Mutating an antibody Fv against a PemK/MazF family toxin

The target is a type II toxin-antitoxin system PemK/MazF family toxin from Microbispora.

Target sequence: MWWADVPYEDGPGHKVRPCVVLRTHRGGAEVLKITSQDRSDRSDHVEIPTRTWDPDADHNSFLDLTGPVRVPVSDFQDRAGTLDARVWRQVCRLHEITPN

Starting heavy (HC) and light (LC) variable domains, each numbered sequentially: VH: EVQLQESGPSLVKPSQTLSLTCSVTGDSITRDDWSWIRKFPGNKLEYMGYITYNGDTVYHPSLKSRISITRDTSKNQYYLQLNSVTTEDTATYYCARIVRPYWGQGTSVTVSS VL: DIVLTQSPATLSVTPGDSVSLSCRASQSISISLHWYQQKSHESPRLLIKYIPFRLSGIPSRFSGSGSGTDFTLSINSVETEDFGMYFCQQDYDDPYTFGGGTKLEIK

Predicted structure:
């Protein structure tokens, strides 16, 4: 997982947030977005521990499984942490990515 | 293209150990998770267990006392061992890649005196 | 273990009919349900992964829906090559489990 400046899904603008890299390409990568907003009502989101990248967090976050976005290399910041193996398997299976 | 091929005996006597091999070509077994699945007479499927790309194993609880899944990364093969078989273990056995799904052809195993 | 209950056990139809196959989970499994087709003497073929995502190359007449505990595979205008067994499968939790299957057969 990486901190990156990621466009909003439903409007103009962007926000630095943790993301999961699916594929790299020349000049950037395709990523899945993570939000702190409660998305438990959505079947295309999975709940993950925010403590993965913020040890003081008091609530979980949600990974958007189905909305990949492209992020230029210049918009990536620091590595945020490691995704749980079960969630990574799900991401890889959904997006046809070699898991190792 | 990836290919998965099951091999082993087609007939095993009760109380013996069933041993099957899955030979993988066109992919490395260290790159995905790999499973054994069986289909009983009457068209029922059972997910027997799997081995992860890290070598960790997960087994169906009903089989845990008699199943073993292992691999040999130098041969690019993984194996099923099922101990103390009975006629209820008669099935078609499949090996399958999990995350990027691909199934072998299956091999028929009969447990009979 | 998460039990998947498929209904009906057998579904007899004429080519051109539209059908729905049911799969119910013993607990919520979110979208972690997959649909397989198995024809006679063939290996299972994955049709739908993680409701509603159809695999590349699967005809658009197949669609998956549902979430939580109640899931449906729909086949619009059944074709002669569609007859066979259909299984749901979950990977929400270990052990992974299959439903008992629905046989789609010609009337």
């Amino acid at each position: 997982m990486w901190w990156a400046d990621v466009p909003y899904e439903d409007g103009p603008g962007h926000k630095v947030r943790p993301c999961v890299v699916l594929r790299t390409h020349r000049g950037g990568a395709e990523v899945l977005k993570i939000t702190s907003q409660d998305r438990s009502d959505r079947s295309d989101h999975v709940e993950i521990p925010t403590r993965t990248w913020d040890p003081d967090a008091d609530h979980n976050s949600f990974l958007d499984l189905t909305g990949p976005v492209r992020v230029p290399v210049s918009d990536f910041q620091d590595r945020a942490g490691t995704l749980d193996a079960r969630v990574w398997r799900q991401v890889c299976r959904l997006h046809e990515i070699t898991p190792n | 293209e990836v290919q998965l091929q099951e091999s082993g005996p087609s007939l095993v006597k009760p109380s013996q150990t069933l041993s099957l091999t899955c030979s993988v070509t066109g992919d490395s077994i260290t790159r995905d998770d790999w499973s054994w699945i069986r289909k009983f007479p009457g068209n029922k499927l059972e997910y027997m267990g799997y081995i992860t790309y890290n070598g960790d194993t997960v087994y169906h609880p009903s089989l845990k006392s008699r199943i073993s899944i292992t691999r040999d990364t130098s041969k690019n093969q993984y194996y099923l061992q099922l101990n103390s078989v009975t006629t209820e273990d008669t099935a078609t056995y499949y090996c399958a890649r999990i995350v990027r799904p691909y199934w072998g052809q299956g091999t028929s195993v009969t447990v009979s005196s | 273990d998460i039990v998947l209950t498929q209904s009906p056990a057998t579904l007899s139809v004429t080519p051109g009919d539209s059908v729905s196959l049911s799969c119910r989970a013993s607990q919520s499994i979110s979208i972690s349900l997959h649909w397989y087709q198995q024809k006679s003497h063939e290996s299972p073929r994955l049709l739908i992964k993680y409701i509603p995502f159809r695999l590349s190359g699967i005809p658009s007449r197949f669609s998956g829906s549902g979430s939580g505990t109640d899931f449906t595979l729909s086949i619009n205008s059944v074709e002669t090559e569609d007859f066979g067994m259909y299984f749901c499968q979950q990977d929400y939790d270990d052990p992974y489990t299959f439903g008992g299957g629905t046989k789609l057969e010609i009337k």

Nothing here has been tested at the bench, so all structures and effects on binding are a model's predictions.

The first variant makes HC Y53V and HC R100K in the starting design. HC Tyr53, in CDR-H2, rests against the target's Pro99 and Asn100, while HC Arg100, in CDR-H3, packs against and hydrogen-bonds to Thr98 (residues without a chain label are always the target's). The modelled interface improves, and both mutations enter the baseline. The valine touches only Pro99, and the lysine lies against Glu96, whose negative charge may suit it. The whole pose also shifts: CDR-H1 loses contacts with the target's tail, HC Ile98 meets Arg93, and LC Ser32 bonds to Gln90. Neither mutation can be credited alone.

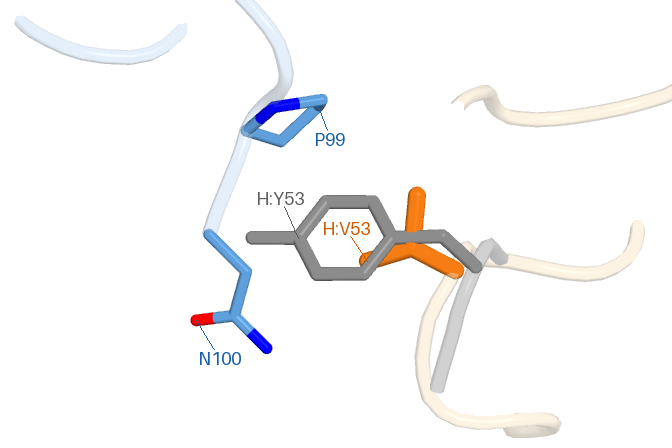
HC Y53V near Pro99 and Asn100, with the old binder laid onto the new pose, the old side chain gray, the new one orange and target residues blue. Here and below, any dashes link polar atoms that lie close in one sampled model; only those that persist from model to model count as bonds in the text.

Next come HC V53F and LC P52S. HC Val53 contacts Pro99, and LC Pro52, in CDR-L2, sits against Ser43 in a target loop. Predicted affinity is higher, so this pair joins the baseline too. The phenylalanine reaches both Pro99 and Asn100, and the serine hydrogen-bonds to Ser43. Aromatic rings pack well against proline, and a hydroxyl offers a bond that proline cannot, so either could contribute.

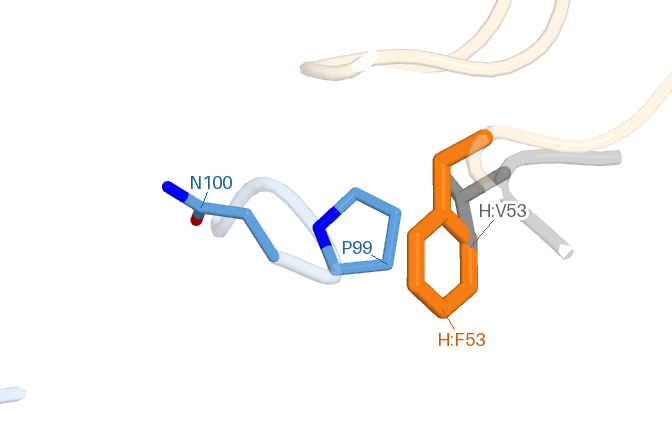
HC V53F beside Pro99 and Asn100.

LC Y50R and LC Y92K replace two tyrosines facing a target helix. LC Tyr50 lies across Gln90, Arg93 and Leu94, while LC Tyr92 leans on Arg86 and bonds through its backbone to Arg89. The calculation strongly disfavors the variant, and the baseline stands. No reliable pose emerges, but adding positive charge opposite an arginine-rich helix is a plausible cause.

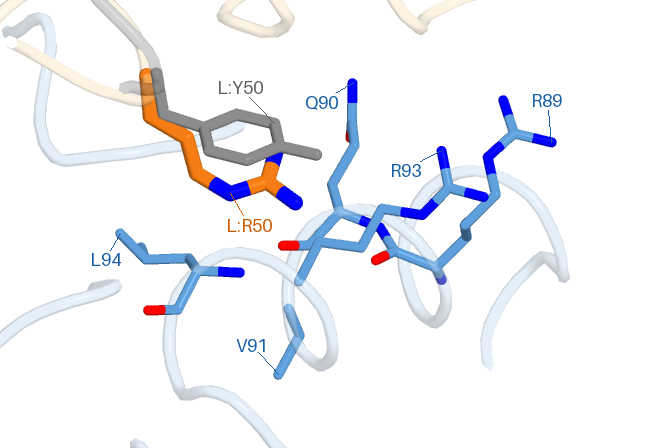
LC Y50R laid onto the baseline pose, near Gln90, Arg93 and Leu94.

Another variant combines HC V99Y with LC I51N. HC Val99 nestles against Arg93 and Glu96, and LC Ile51 against Ser43. The result is a large predicted loss. The tyrosine keeps only Arg93, the asparagine hardly reaches Ser43, and HC Ile98 leaves Arg93. The ring may be too bulky for the valine's place.

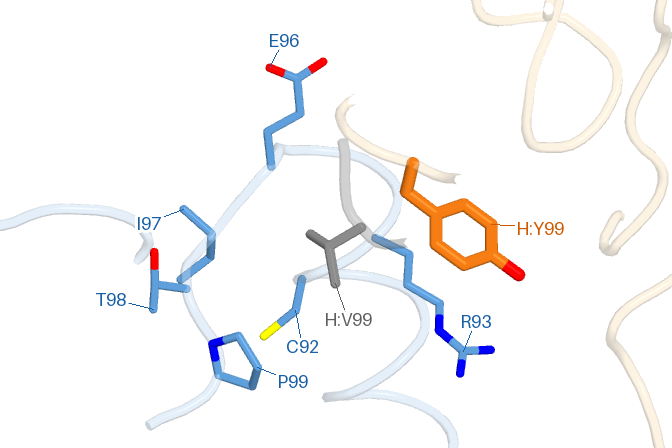
HC V99Y among Cys92, Arg93, Glu96 and Pro99.

HC F53L and HC K100R alter the contacts with the tail, where HC Phe53 covers Pro99 and Asn100 and HC Lys100 lies along Glu96 and Thr98. The modelled interface deteriorates sharply. Leucine retains just Pro99 and arginine just Glu96. Both swaps preserve the general chemistry, which suggests that shape matters here too.

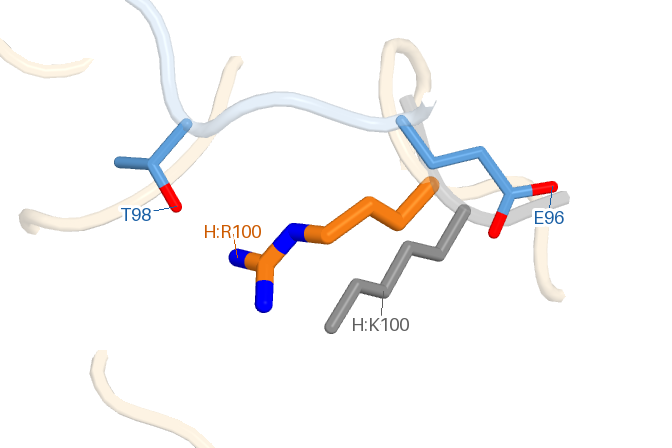
HC K100R beside Glu96 and Thr98.

HC D32N and HC K100L each remove a charge. HC Asp32 only grazes Thr98 and Pro99, whereas HC Lys100 packs on Glu96 and Thr98. Predicted affinity is lower. The asparagine finds no lasting partner, and the leucine touches Glu96 alone, probably a poorer neighbor for a carboxylate than lysine is.

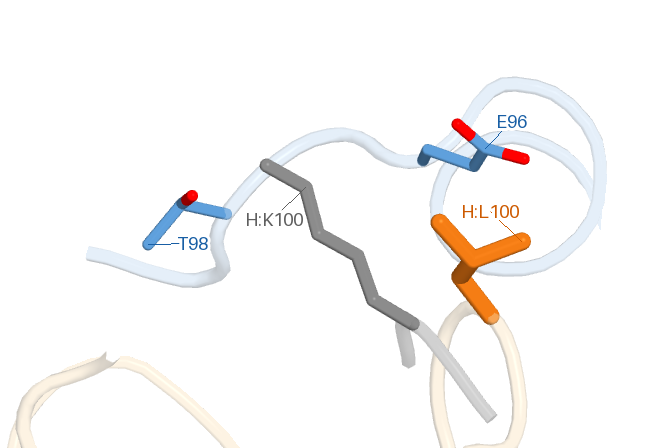
HC K100L beside Glu96 and Thr98.

With HC D32W and HC F53H, the lightly engaged aspartate becomes tryptophan, and the phenylalanine on Pro99 and Asn100 becomes histidine. This is predicted to destabilize the complex greatly. The model cannot place the antibody with confidence, so crowding by the tryptophan or poorer packing by the polar histidine remains conjecture.

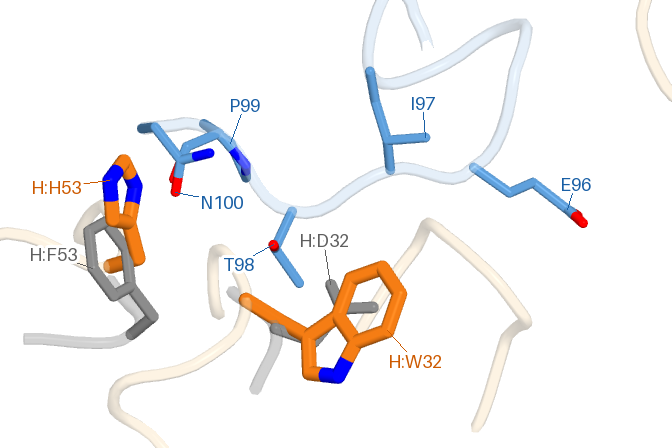
HC F53H and HC D32W near the target's tail, from Glu96 to Asn100.

LC Y50F and LC D91V change two neighbors of Arg93. LC Tyr50 packs on it and on Gln90 and Leu94, and LC Asp91, in CDR-L3, forms a salt bridge with it. The pair is heavily disfavored by the calculation and yields no dependable pose. Since valine cannot pair with a charge, the missing salt bridge is a likelier culprit than the missing hydroxyl, though the two are not tested apart.

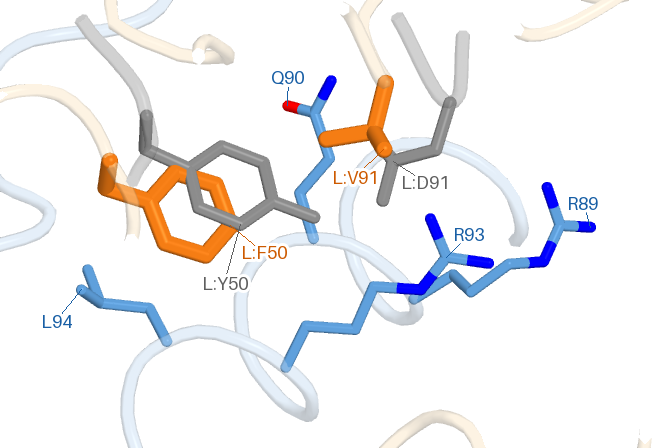
LC Y50F and LC D91V near Arg89, Gln90, Arg93 and Leu94.

HC F53G strips away the ring over Pro99 and Asn100, while HC I98F enlarges a side chain resting on Arg93. A predicted loss follows. The new phenylalanine contacts Arg89 and Arg93, bonding to the latter through the backbone, and HC Asp33 gains a salt bridge to Arg89. However, the glycine scarcely meets Asn100, and LC Tyr92 and LC Tyr96 lose hydrogen bonds to the helix. The additions apparently fail to repay those costs.

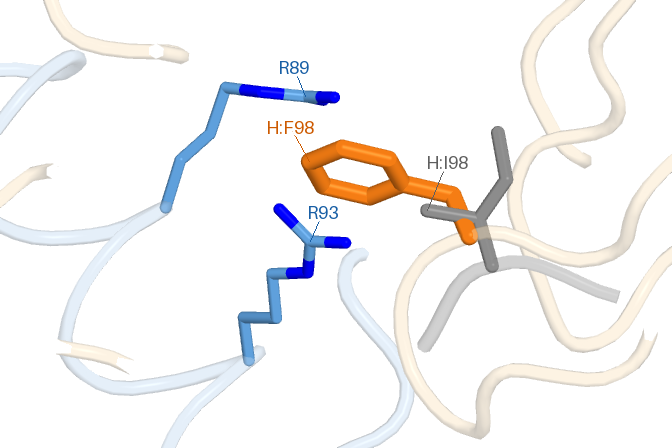
HC I98F beside Arg89 and Arg93.

In the light chain, LC F53H and LC Y96K are tried together. LC Phe53 sits on Asp44, Thr66 and Leu94, and LC Tyr96 hydrogen-bonds to Arg93. Predicted affinity is much lower, and the binding pose is unresolved. Lysine may repel Arg93, and histidine may cover Leu94 less well than a nonpolar ring does.

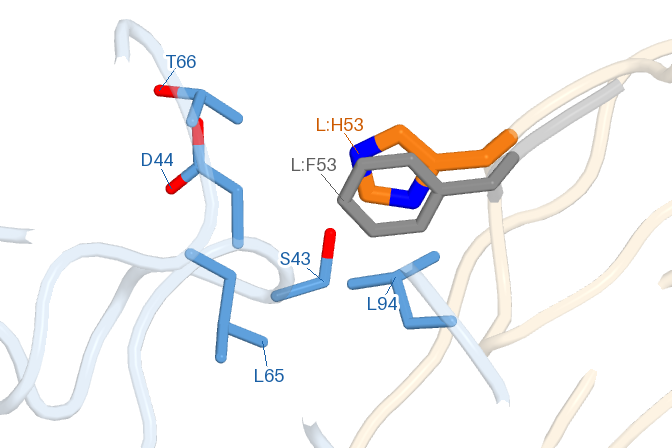
LC F53H laid onto the baseline pose, near Asp44, Thr66 and Leu94.

HC V99T and LC K49T both introduce threonine. HC Val99 contacts Arg93 and Glu96. LC Lys49, a framework residue, packs on Leu94, hydrogen-bonds to its backbone and forms a salt bridge with Glu96. The modelled interface deteriorates markedly. HC Thr99 touches Arg89, Cys92, Arg93 and Pro99, with a backbone hydrogen bond to Arg93, but LC Thr49 merely packs on Arg93. Short and neutral, it takes over none of the lysine's interactions, which may outweigh the new contacts.

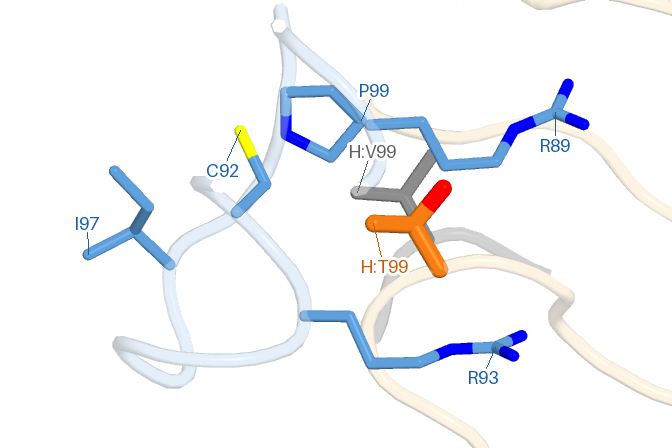
HC V99T near Arg89, Cys92, Arg93 and Pro99, with the old binder laid onto the new pose.

HC K100R returns, now with LC S32N. HC Lys100 lies on Glu96 and Thr98, and LC Ser32, in CDR-L1, hydrogen-bonds to Gln90. Predicted affinity falls steeply. The arginine contacts Ile97 and bonds to Thr98 but leaves Glu96, while the asparagine only brushes Gln90. Although HC Asp33 and HC Tyr50 engage Arg89, HC Ile98 and LC Ile31 come off the helix. Asparagine may be too long to reproduce the serine's bond.

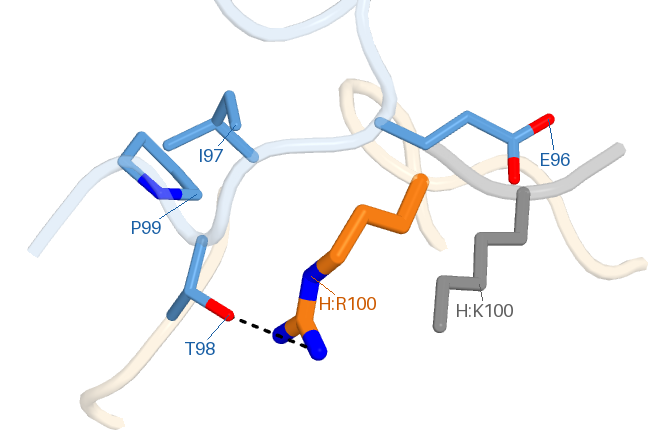
HC K100R near Glu96, Ile97, Thr98 and Pro99.

LC K49M and LC D93L exchange charged side chains for hydrophobic ones. LC Lys49 engages Leu94 and Glu96, and LC Asp93 is salt-bridged to Arg86. The variant is predicted to destabilize the complex substantially. Methionine packs on Arg93 and Leu94 without any polar bond, and leucine makes only glancing contact with Arg86. Packing alone seems a poor substitute for these charge pairs.

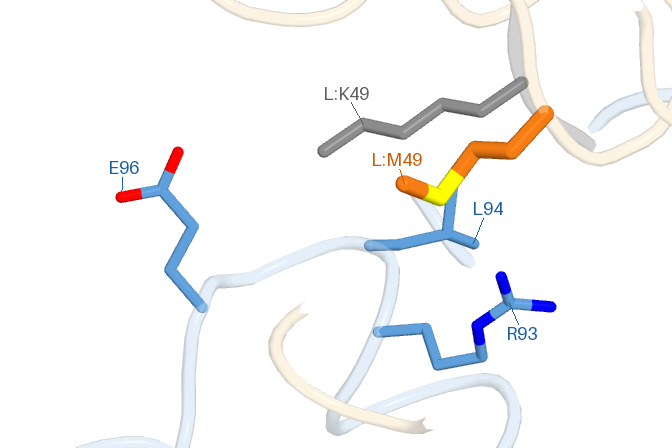
LC K49M beside Arg93, Leu94 and Glu96.

LC S32L and LC K49F replace the serine bonded to Gln90 and the lysine bonded to Leu94 and Glu96. The predicted loss is large, and no trustworthy pose is found. Neither new side chain can make a conventional hydrogen bond, which could leave those polar partners unsatisfied.

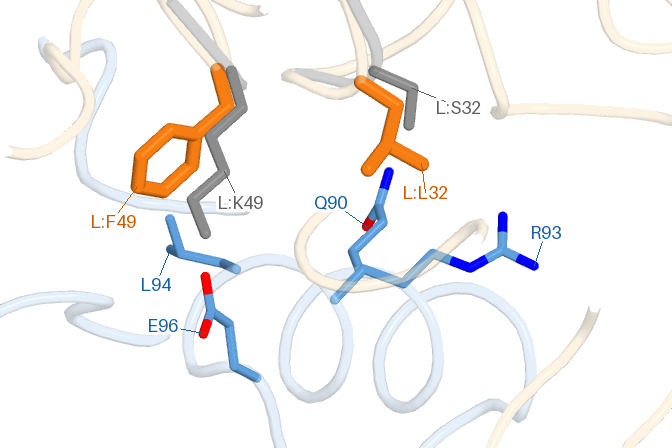
LC K49F and LC S32L laid onto the baseline pose, near Gln90, Arg93, Leu94 and Glu96.

HC I98D is paired with LC K49Y. HC Ile98 rests on Arg93, and LC Lys49 again starts on Leu94 and Glu96. The calculation disfavors the change. The aspartate forms a salt bridge with Arg89, and the tyrosine packs on Arg93 and Leu94 while keeping the bond to the Leu94 backbone. These may explain why the loss is milder than with other replacements of this lysine, but the salt bridge to Glu96 and contacts with Gln90 still disappear.

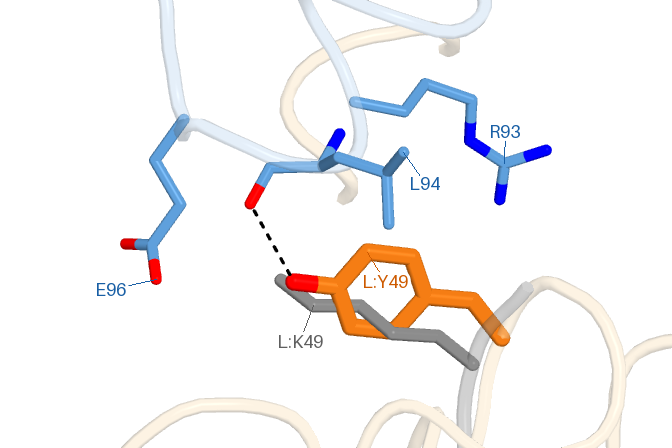
LC K49Y beside Arg93, Leu94 and Glu96.

HC F53N and LC D91W replace the ring on Pro99 and Asn100 and the aspartate paired with Arg93. Predicted affinity is far lower. The asparagine hydrogen-bonds to Asn100 and the Pro99 backbone, while the tryptophan packs on Arg93 without balancing its charge. Light-chain contacts with Ser43, Asp44 and Gln90 also go. As with LC D91V, the broken salt bridge is a reasonable suspect.

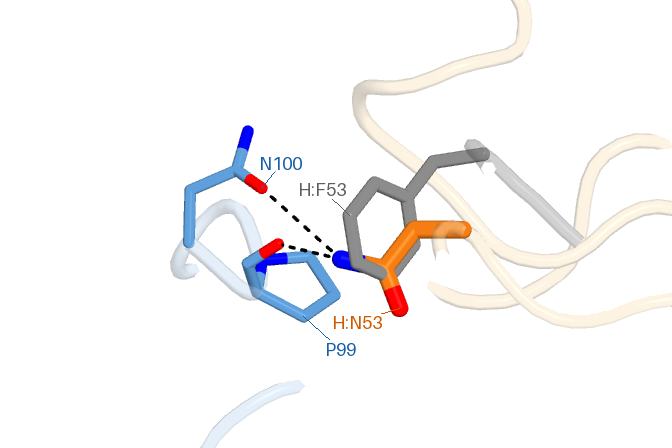
HC F53N beside Pro99 and Asn100.

HC R31S and LC D94N act at the margins. HC Arg31, in CDR-H1, only skims Thr98, Pro99 and Asn100, and LC Asp94 has no consistent target contact. The calculation favors this variant, and both mutations pass into the baseline. The serine is just as loosely engaged and the asparagine still has no partner, so the contacts do not explain the predicted gain.

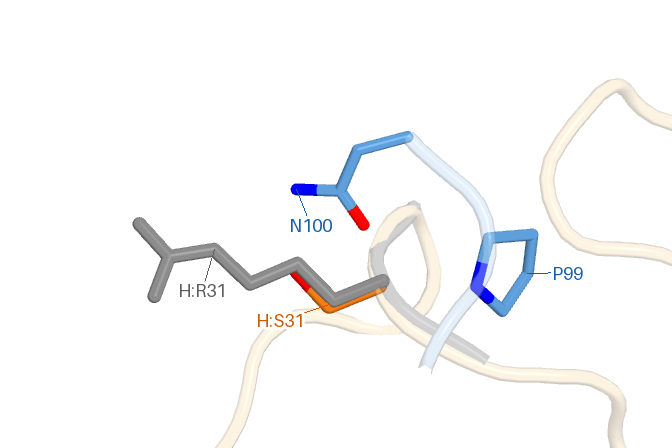
HC R31S near Pro99 and Asn100.

On that baseline come HC S31Y and LC S32P. HC Ser31 lies at the fringe of the target's tail, and LC Ser32 hydrogen-bonds to Gln90. The modelled interface deteriorates severely, and the baseline is retained. The tyrosine packs on Thr98 and Asn100, but the proline barely meets Gln90, LC Ser30 loses its own bond to that glutamine, and CDR-H3 comes away from Thr98. Proline has no hydroxyl and may also distort CDR-L1.

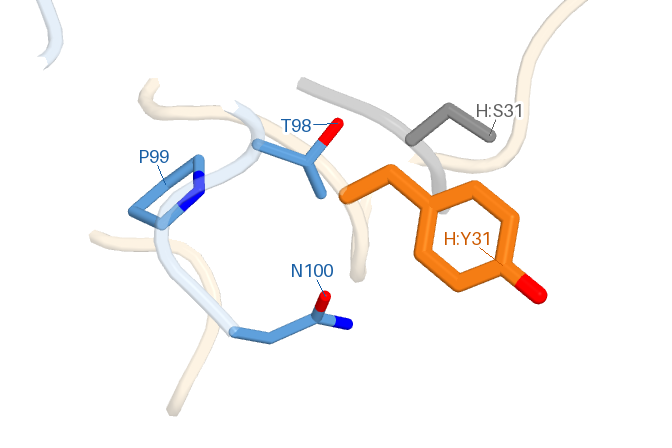
HC S31Y near Thr98, Pro99 and Asn100.

The best design overall carries HC R31S, Y53F and R100K with LC P52S and D94N. It is favored over the start by a wide computed margin, although its interface is predicted with only moderate confidence.

Final sequences: VH: EVQLQESGPSLVKPSQTLSLTCSVTGDSITSDDWSWIRKFPGNKLEYMGYITFNGDTVYHPSLKSRISITRDTSKNQYYLQLNSVTTEDTATYYCARIVKPYWGQGTSVTVSS VL: DIVLTQSPATLSVTPGDSVSLSCRASQSISISLHWYQQKSHESPRLLIKYISFRLSGIPSRFSGSGSGTDFTLSINSVETEDFGMYFCQQDYDNPYTFGGGTKLEIK

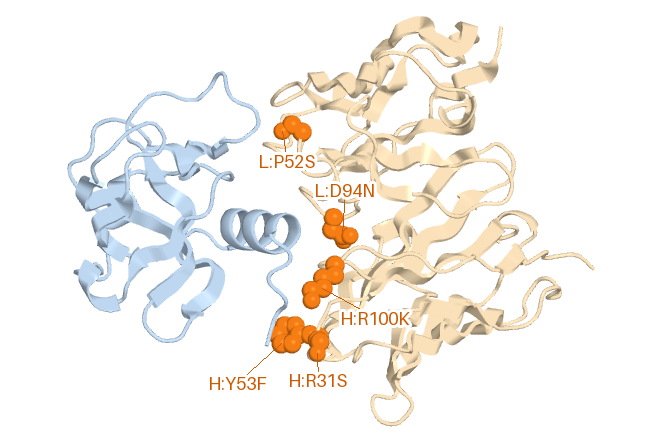
The final complex, with the target pale blue, the binder pale orange and side chains that differ from the start as orange spheres.

The predictions favor a binder that complements the target's arginine-rich helix. Arg93 is central, paired with LC Asp91, hydrogen-bonded by LC Tyr96 and surrounded by LC Tyr50, HC Ile98 and HC Val99. Arg86 takes an acid at LC Asp93 and packing from LC Tyr92, while Gln90 suits the small hydroxyl side chains of LC Ser30 and LC Ser32. Beyond the helix the preferred charge reverses: LC Lys49 bonds to the Arg93 and Leu94 backbone and pairs with Glu96, and HC Lys100 lies along Glu96 and Thr98. Nonpolar rings serve the edges, with HC Phe53 on Pro99 and LC Phe53 on Leu94 and the neighboring loops.

The calculations argue against putting new positive charge opposite the helix, trading salt bridges for hydrophobic packing, or replacing LC Ser32, even when fresh contacts appear elsewhere. Because every variant changes two residues, these preferences are inferences, best supported where several different replacements lead to predicted losses.